User: A proline sits beside an aspartate in a loop between two strands of this target, a DUF2116 family Zn-ribbon domain-containing protein from Crocinitomicaceae. How do edits to a nanobody against it fare?

The target sequence is MKAVICENCKEEFKGRSNKKFCSSSCKNQFHNQRNKEKNALFTALNRQLQRNYSVLNQTFDIYRSSPVKLEILEKQGFSTDYHTHNFNAPDGSRYVMIYDLGYKHAFDNQVQIVQMEVELN

The starting nanobody is QVQLQESGGGLVQAGGSLRLSCAASGRIDSDYTMGWFRQAPGKEREFVAAVSGSGEPLYNADSVKGRFTISRDNAKNTVSLQMNSLKPEDTAVYYCAAQRTSSDTNRIKLYWGQGTQVTVSS

The predicted pose of the binder on its target:
């Protein structure tokens, strides 16, 4: 038996060297807090992705194939830091994708919005 | 609808050559840009080469520049990829792709083949 530091409460207790928590209460508190932190991050990231998609969709309905200043999107809450994936199209264009909508950079800090046709059952 | 089928893959020694072919079962006219992509295990699918509807090579990825040549035969409804000076890094599943972009709606329609395995041994 040797002195070990509880990972939850940070207090010293006597135990085996591989024991992480001084009690089941501390073990449960530690894991509950971890889960809350993970859920909060997941929620925040998804909210920004959904906002980006909504902004792209609304802007696409107005501009279609016409380039649009990126600042117009940003004023509506769009953030270029969040996307689902990148896509290099056979025509050589590189798109930043948010699900089936995406954009590519154009002249004068503009973007051109695209929609991929998705085949659904 | 366009259906694409690749052929010509196989095992080859480094420095060797292979010619991939892609047959289309639907009409592929000049409105379609055709290309080859590849995917190694654990990696994202990456662009290799593209050819215009008229048969003009558009560009190659830097990693294959000077070694791979794409060509297109609209009469036979085929696209080919000549691969020379093959390296172990070229080992991947190679996919044929067709893209049509509606200019009035800016919507992209993609068609993919099932892929053909290319393995380059050292």
């Amino acid at each position: 038996m040797k002195a070990v530091i509880c990972e939850n409460c940070k207090e010293e207790f006597k135990g085996r060297s591989n024991k992480k928590f001084c009690s089941s209460s501390c073990k449960n508190q530690f894991h509950n807090q971890r889960n809350k932190e993970k859920n909060a991050l997941f929620t925040a990231l998804n909210r920004q992705l959904q906002r980006n998609y909504s902004v792209l969709n609304q802007t696409f309905d107005i501009y279609r194939s016409s380039p649009v200043k990126l600042e117009i999107l940003e004023k509506q809450g769009f953030s270029t830091d969040y996307h689902t994936h990148n896509f290099n199209a056979p025509d050589g264009s590189r798109y930043v994708m948010i699900y089936d909508l995406g954009y590519k950079h154009a002249f004068d800090n503009q973007v051109q919005i695209v929609q991929m046709e998705v085949e659904l059952n | 609808q366009v259906q694409l089928q690749e052929s010509g893959g196989g095992l080859v020694q480094a420095g060797g050559s292979l010619r991939l072919s892609c047959a289309a079962s639907g009409r592929i006219d000049s409105d379609y840009t055709m290309g080859w992509f590849r995917q190694a295990p654990g990696k994202e699918r990456e662009f290799v080469a593209a050819v215009s509807g008229s048969g003009e090579p558009l560009y190659n990825a830097d990693s294959v520049k000077g070694r791979f040549t794409i060509s297109r035969d609209n009469a036979k409804n085929t696209v080919s990829l000549q691969m020379n000076s093959l390296k172990p890094e070229d080992t991947a599943v190679y996919y044929c792709a067709a893209q049509r972009t509606s200019s009035d709606t800016n919507r992209i329609k993609l068609y993919w083949g099932q892929g053909t395995q290319v393995t380059v041994s050292s």

Reply: All structures and outcomes here are computed predictions of the interface, not measurements. Numbering runs sequentially along each chain, and every edit is to the binder.

User: The starting design has no reliable pose. Does changing CDR3 isoleucine 108 to glycine and leucine 110 to isoleucine cost predicted binding?

Reply: Yes, predicted binding falls. The pose stays uncertain, so contacts cannot explain why.

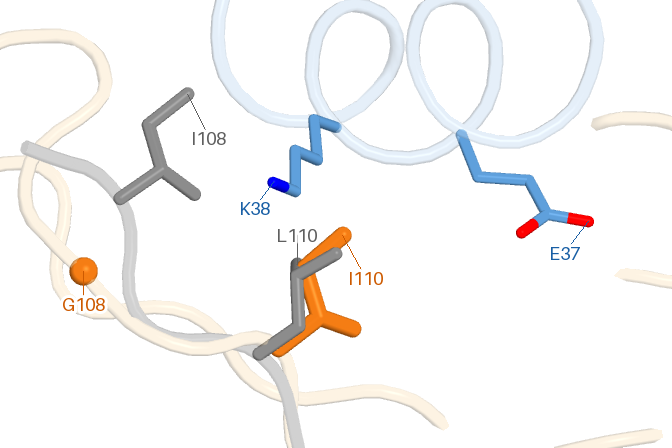
Isoleucine 108 to glycine and leucine 110 to isoleucine near target Glu37 and Lys38, with the old binder laid onto the new pose, old side chains gray, new ones orange and target residues blue. These views use one predicted model apiece and draw its polar contacts as dashes; the text follows the consensus of the predictions, so the two can differ.

User: Again from the start, take threonine 33 to valine in CDR1 and serine 52 to arginine in CDR2. Does this variant retain less affinity?

Reply: No, it is predicted to hold more and becomes the running best. A pose emerges, with Val33 against target Pro90 and Asp91, while Arg52 finds no consistent partner. Valine's nonpolar surface plausibly suits the proline ring, though neither edit is tested alone.

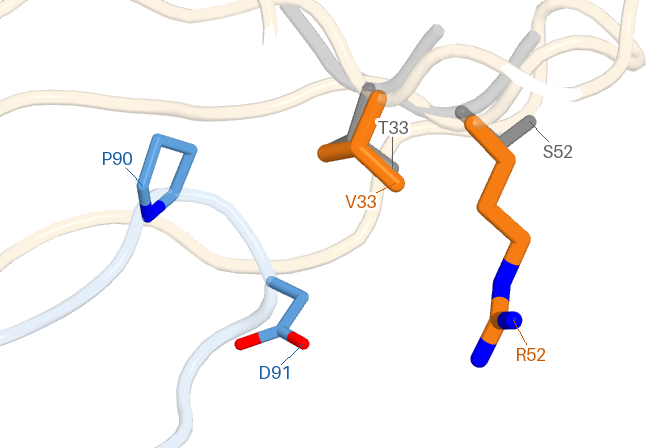
Threonine 33 to valine and serine 52 to arginine, with target Pro90 and Asp91.

User: In CDR3, Gln99 lies against target Pro90 and hydrogen-bonds to Asp91. Asn106 touches target Ser65 and bonds to the Ile113 backbone. Do glutamine 99 to tyrosine and asparagine 106 to methionine gain affinity?

Reply: No, predicted affinity drops sharply, and the pose becomes unreliable. Losing both amides probably removes anchoring hydrogen bonds.

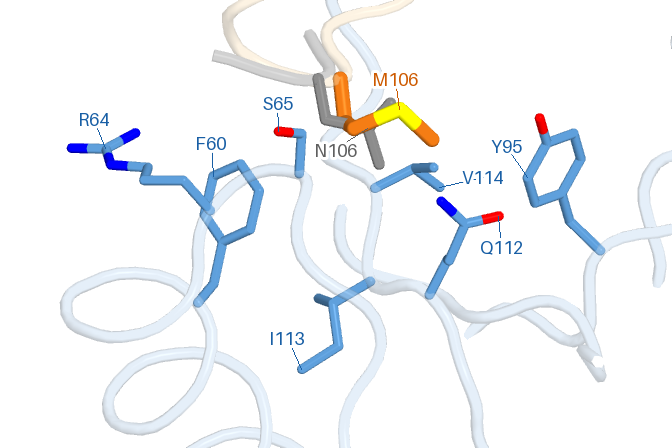
Asparagine 106 to methionine, with target Ser65 and Ile113.

User: Arg107 contacts target Phe60, Gln115 and Glu117, near the like-charged Arg64. Ile108 rests on target Tyr95, Val114 and Met116. Do arginine 107 to isoleucine and isoleucine 108 to phenylalanine cost binding?

Reply: Yes, much predicted binding is lost, along with any clear pose. The backbone at binder position 108 pairs with target Gln115 and Glu117, and a bulky ring may disrupt that pairing.

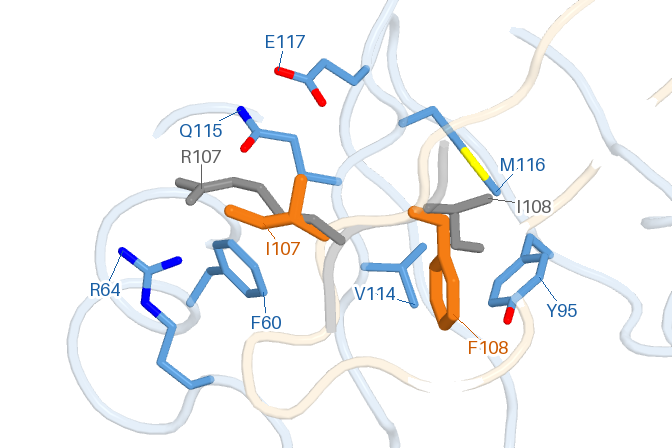
Arginine 107 to isoleucine and isoleucine 108 to phenylalanine, with target Arg64, Val114 and Met116.

User: Ser103's backbone bonds to target Ser65, Leu110 meets target Phe87 and Pro90, and Tyr111 lies on target Glu119. With serine 103 to arginine, leucine 110 to phenylalanine and tyrosine 111 to phenylalanine, is less affinity retained?

Reply: Yes, less is predicted, with no dependable pose. A rigid ring may fit leucine's place poorly, but any of the three could contribute.

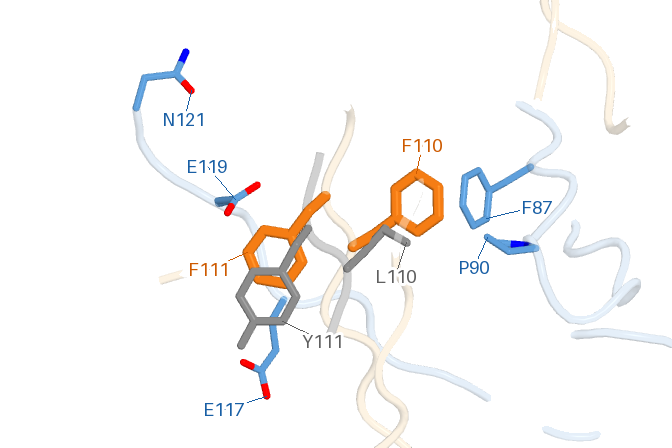
Leucine 110 and tyrosine 111 to phenylalanine, with target Phe87, Pro90 and Glu119.

User: Gln99, Asn106 and Arg107 hydrogen-bond to target Asp91, Ile113 and Gln115 respectively. Do glutamine 99 to leucine, asparagine 106 to leucine and arginine 107 to aspartate improve affinity?

Reply: No, they greatly reduce predicted affinity and unsettle the pose. Leucine side chains cannot hydrogen-bond, and aspartate may repel target Glu117.

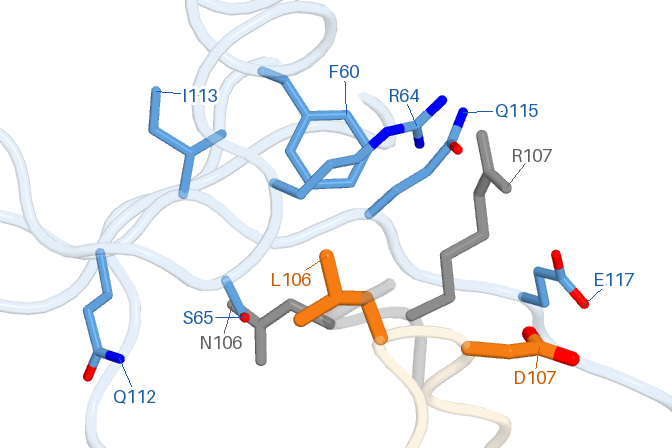
Asparagine 106 to leucine and arginine 107 to aspartate, laid onto the earlier pose, with target Ile113 and Glu117.

User: Asn106, Ile108 and Tyr111 line the target strand from Ile113 to Glu119. Is there a cost to asparagine 106 to methionine, isoleucine 108 to serine and tyrosine 111 to valine?

Reply: Yes, a heavy predicted cost, and the placement is uncertain. Small, polar serine probably covers target Val114 and Met116 poorly, while the other edits remove an amide and a ring.

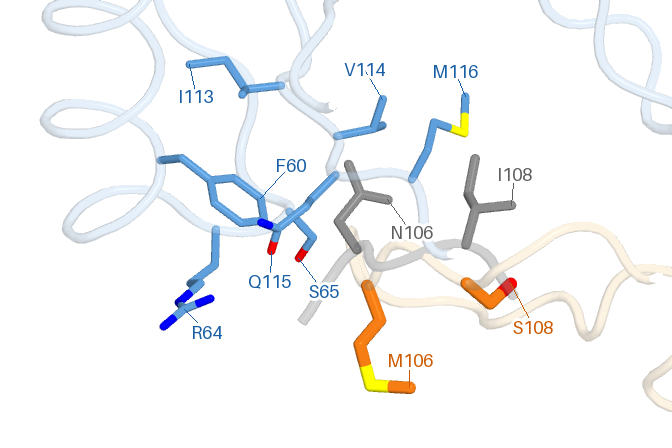
Asparagine 106 to methionine and isoleucine 108 to serine, laid onto the earlier pose, with target Ile113, Val114 and Met116.

User: CDR2's Tyr59 has no regular partner, Asn106 bonds to target Ile113, and Leu110 touches target Phe87. Do tyrosine 59 to tryptophan, asparagine 106 to arginine and leucine 110 to phenylalanine leave less affinity?

Reply: Yes, far less is expected, with no settled pose. All three add bulk, so crowding is plausible.

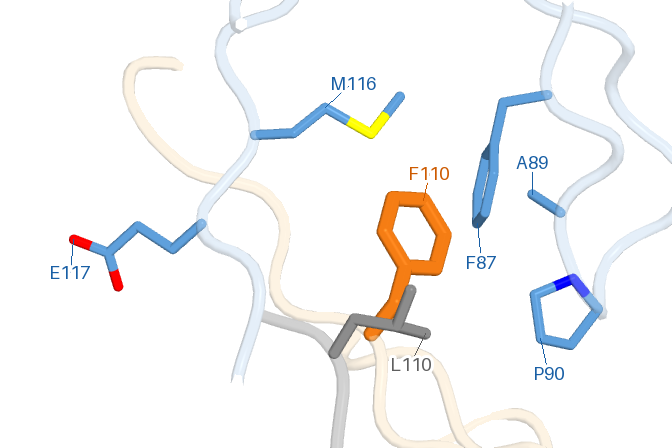
Leucine 110 to phenylalanine, with target Phe87 and Pro90.

User: At those same two CDR3 contacts, are asparagine 106 to serine and leucine 110 to phenylalanine a gain?

Reply: No, predicted affinity declines and the pose is unclear. Serine may be too short to reach the target's Ile113 backbone, though the phenylalanine could equally be responsible.

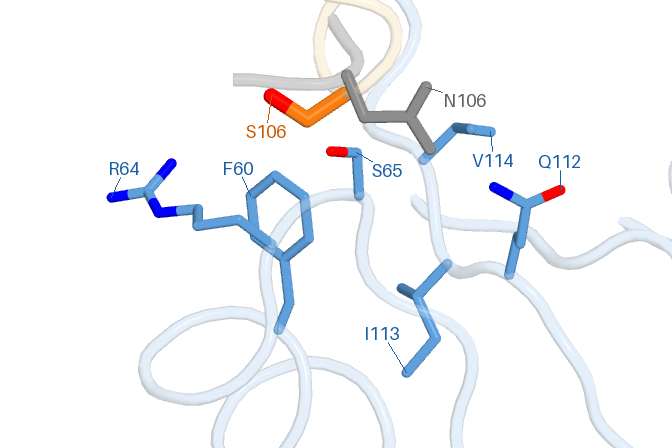
Asparagine 106 to serine, with target Ser65 and Ile113.

User: Asp104 only grazes target Arg64, while Asn106 and Arg107 bond to the target strand. Do aspartate 104 to histidine, asparagine 106 to glutamine and arginine 107 to tyrosine cost anything?

Reply: Yes, modelled binding falls steeply, without a trustworthy pose. Glutamine keeps the amide but lengthens its reach, so geometry may matter, although the other edits cloud that reading.

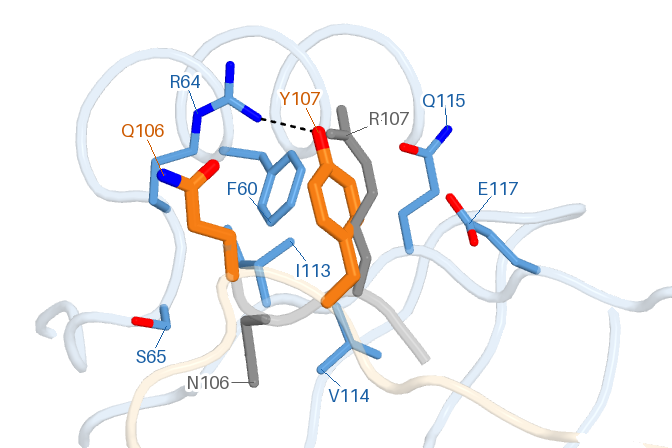
Asparagine 106 to glutamine and arginine 107 to tyrosine, with target Arg64, Ile113 and Gln115.

User: Ala97, at the base of CDR3, brushes target Pro90, and Tyr111 covers target Glu119. Does the variant with alanine 97 to serine and tyrosine 111 to leucine retain less affinity?

Reply: Yes, much less is predicted, and no pose is convincing. Leucine may not replace the ring's broad contact, or serine may disturb the loop's base.

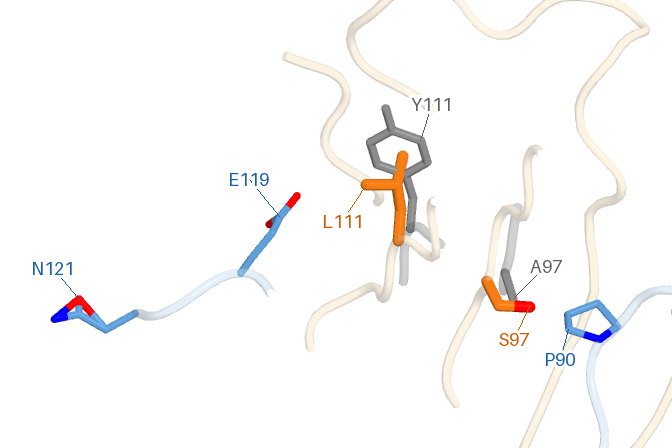
Alanine 97 to serine and tyrosine 111 to leucine, with target Pro90 and Glu119.

User: Leu58 in CDR2 touches target Asp91, to which Gln99 bonds. Do leucine 58 to methionine and glutamine 99 to serine raise affinity?

Reply: No, computed affinity drops substantially and the pose becomes doubtful. Serine probably cannot reach both the side chain and backbone of target Asp91 as glutamine does.

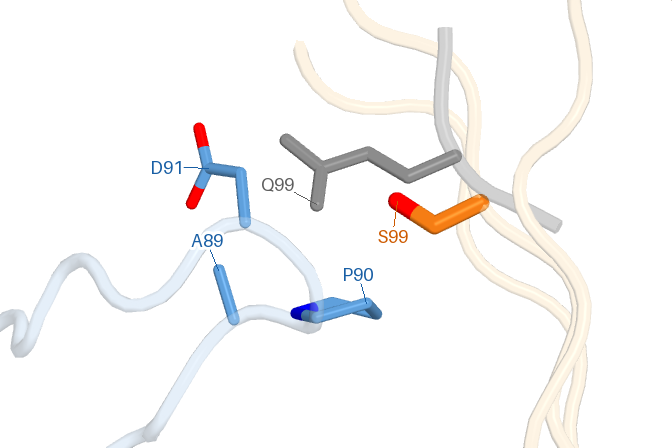
Glutamine 99 to serine, with target Pro90 and Asp91.

User: Ser102 has no lasting contact, and Arg107 bonds to target Gln115 near Arg64. Do serine 102 to aspartate and arginine 107 to isoleucine cost binding?

Reply: No, predicted binding improves greatly, making this the running best. Ile107 contacts only target Glu117, and Asp102 has no steady partner. Binder Thr105 gains a backbone bond to target Arg64, while binder Leu110 and Trp112 reach target Val118 and Phe87 respectively. Relieving repulsion with Arg64 may let the loop settle, though Asp102 could also help. Isoleucine's earlier loss therefore probably reflects the accompanying Phe108.

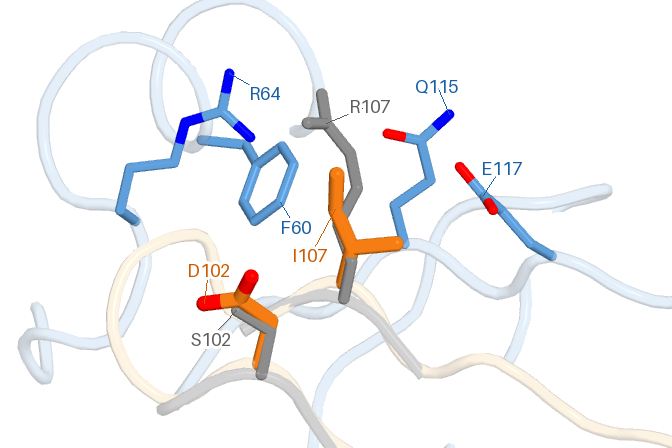
Serine 102 to aspartate and arginine 107 to isoleucine, with target Arg64 and Glu117.

User: Ile108 still contacts target Tyr95, Val114 and Met116. Leu110 meets target Phe87, Pro90 and Val118, pairing backbones with Glu117. Do isoleucine 108 to leucine and leucine 110 to tyrosine leave less affinity?

Reply: Yes, the prediction is weaker. Leu108 loses target Tyr95, and Tyr110 trades target Val118 for Met116 and loses its backbone bond. Binder Phe37, Phe47 and Ala50 gain contacts with target Ala89, Gly92 and Asp91, but binder Val33 leaves Pro90 and Trp112 leaves Phe87. The larger ring may shift the binder and loosen strand pairing.

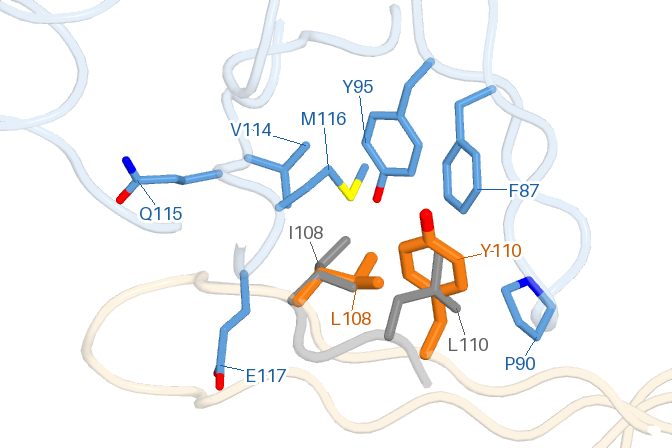
Isoleucine 108 to leucine and leucine 110 to tyrosine, with target Phe87, Met116 and Glu117.

User: In the running best, Leu58 touches target Asp91, Ile108 lies along the target strand, and Lys109 skims target Glu117. Do leucine 58 to glycine, isoleucine 108 to valine and lysine 109 to tyrosine gain affinity?

Reply: Yes, predicted affinity improves, and all three carry forward. Val108 loses target Tyr95 but keeps Val114, Met116 and its backbone bonds, and Tyr109 rests on target Glu117. Gly58 gives up its contact, perhaps making room for binder Arg52, which now bonds to the target's Asp91 backbone. Binder Phe37 and Ala50 reach target Phe87 and Pro90. No single edit can be credited.

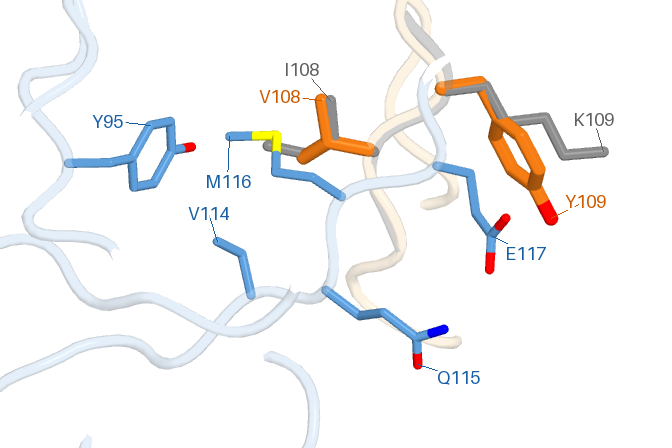
Isoleucine 108 to valine and lysine 109 to tyrosine, with target Val114, Met116 and Glu117.

User: Which design is best overall, and what does this target want?

Reply: That last variant, with a confidently modelled interface and far stronger predicted binding than the start: QVQLQESGGGLVQAGGSLRLSCAASGRIDSDYVMGWFRQAPGKEREFVAAVRGSGEPGYNADSVKGRFTISRDNAKNTVSLQMNSLKPEDTAVYYCAAQRTDSDTNIVYLYWGQGTQVTVSS

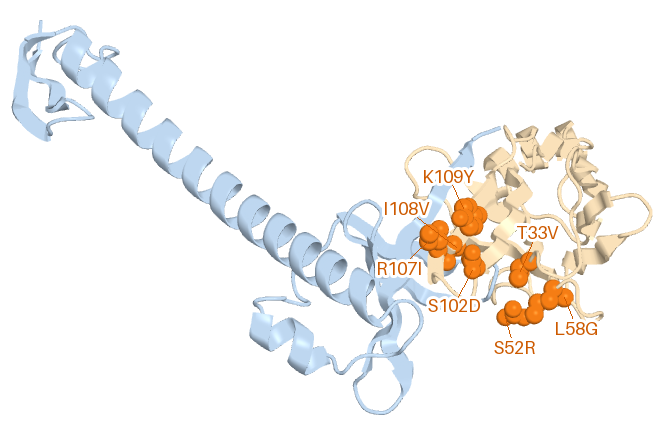
The final complex, with the target pale blue, the binder pale orange and side chains that differ from the start as orange spheres.

The predictions favor a binder that pairs its backbone with the target strand from Gln115 to Asn121, using CDR3 and framework Trp112. Along it, they favor asparagine at binder position 106, uncharged isoleucine at 107 near target Arg64, valine or isoleucine at 108, leucine at 110, and tyrosines at 109 and 111 over the target's glutamates. Around target Pro90 and Asp91, they favor nonpolar Val33 and hydrogen bonds from binder Gln99 and Arg52.

They disfavor rings at binder positions 108 and 110, glycine or serine at 108, and replacing Gln99, Asn106 or Tyr111. Because every variant combines edits, each of these preferences remains an inference.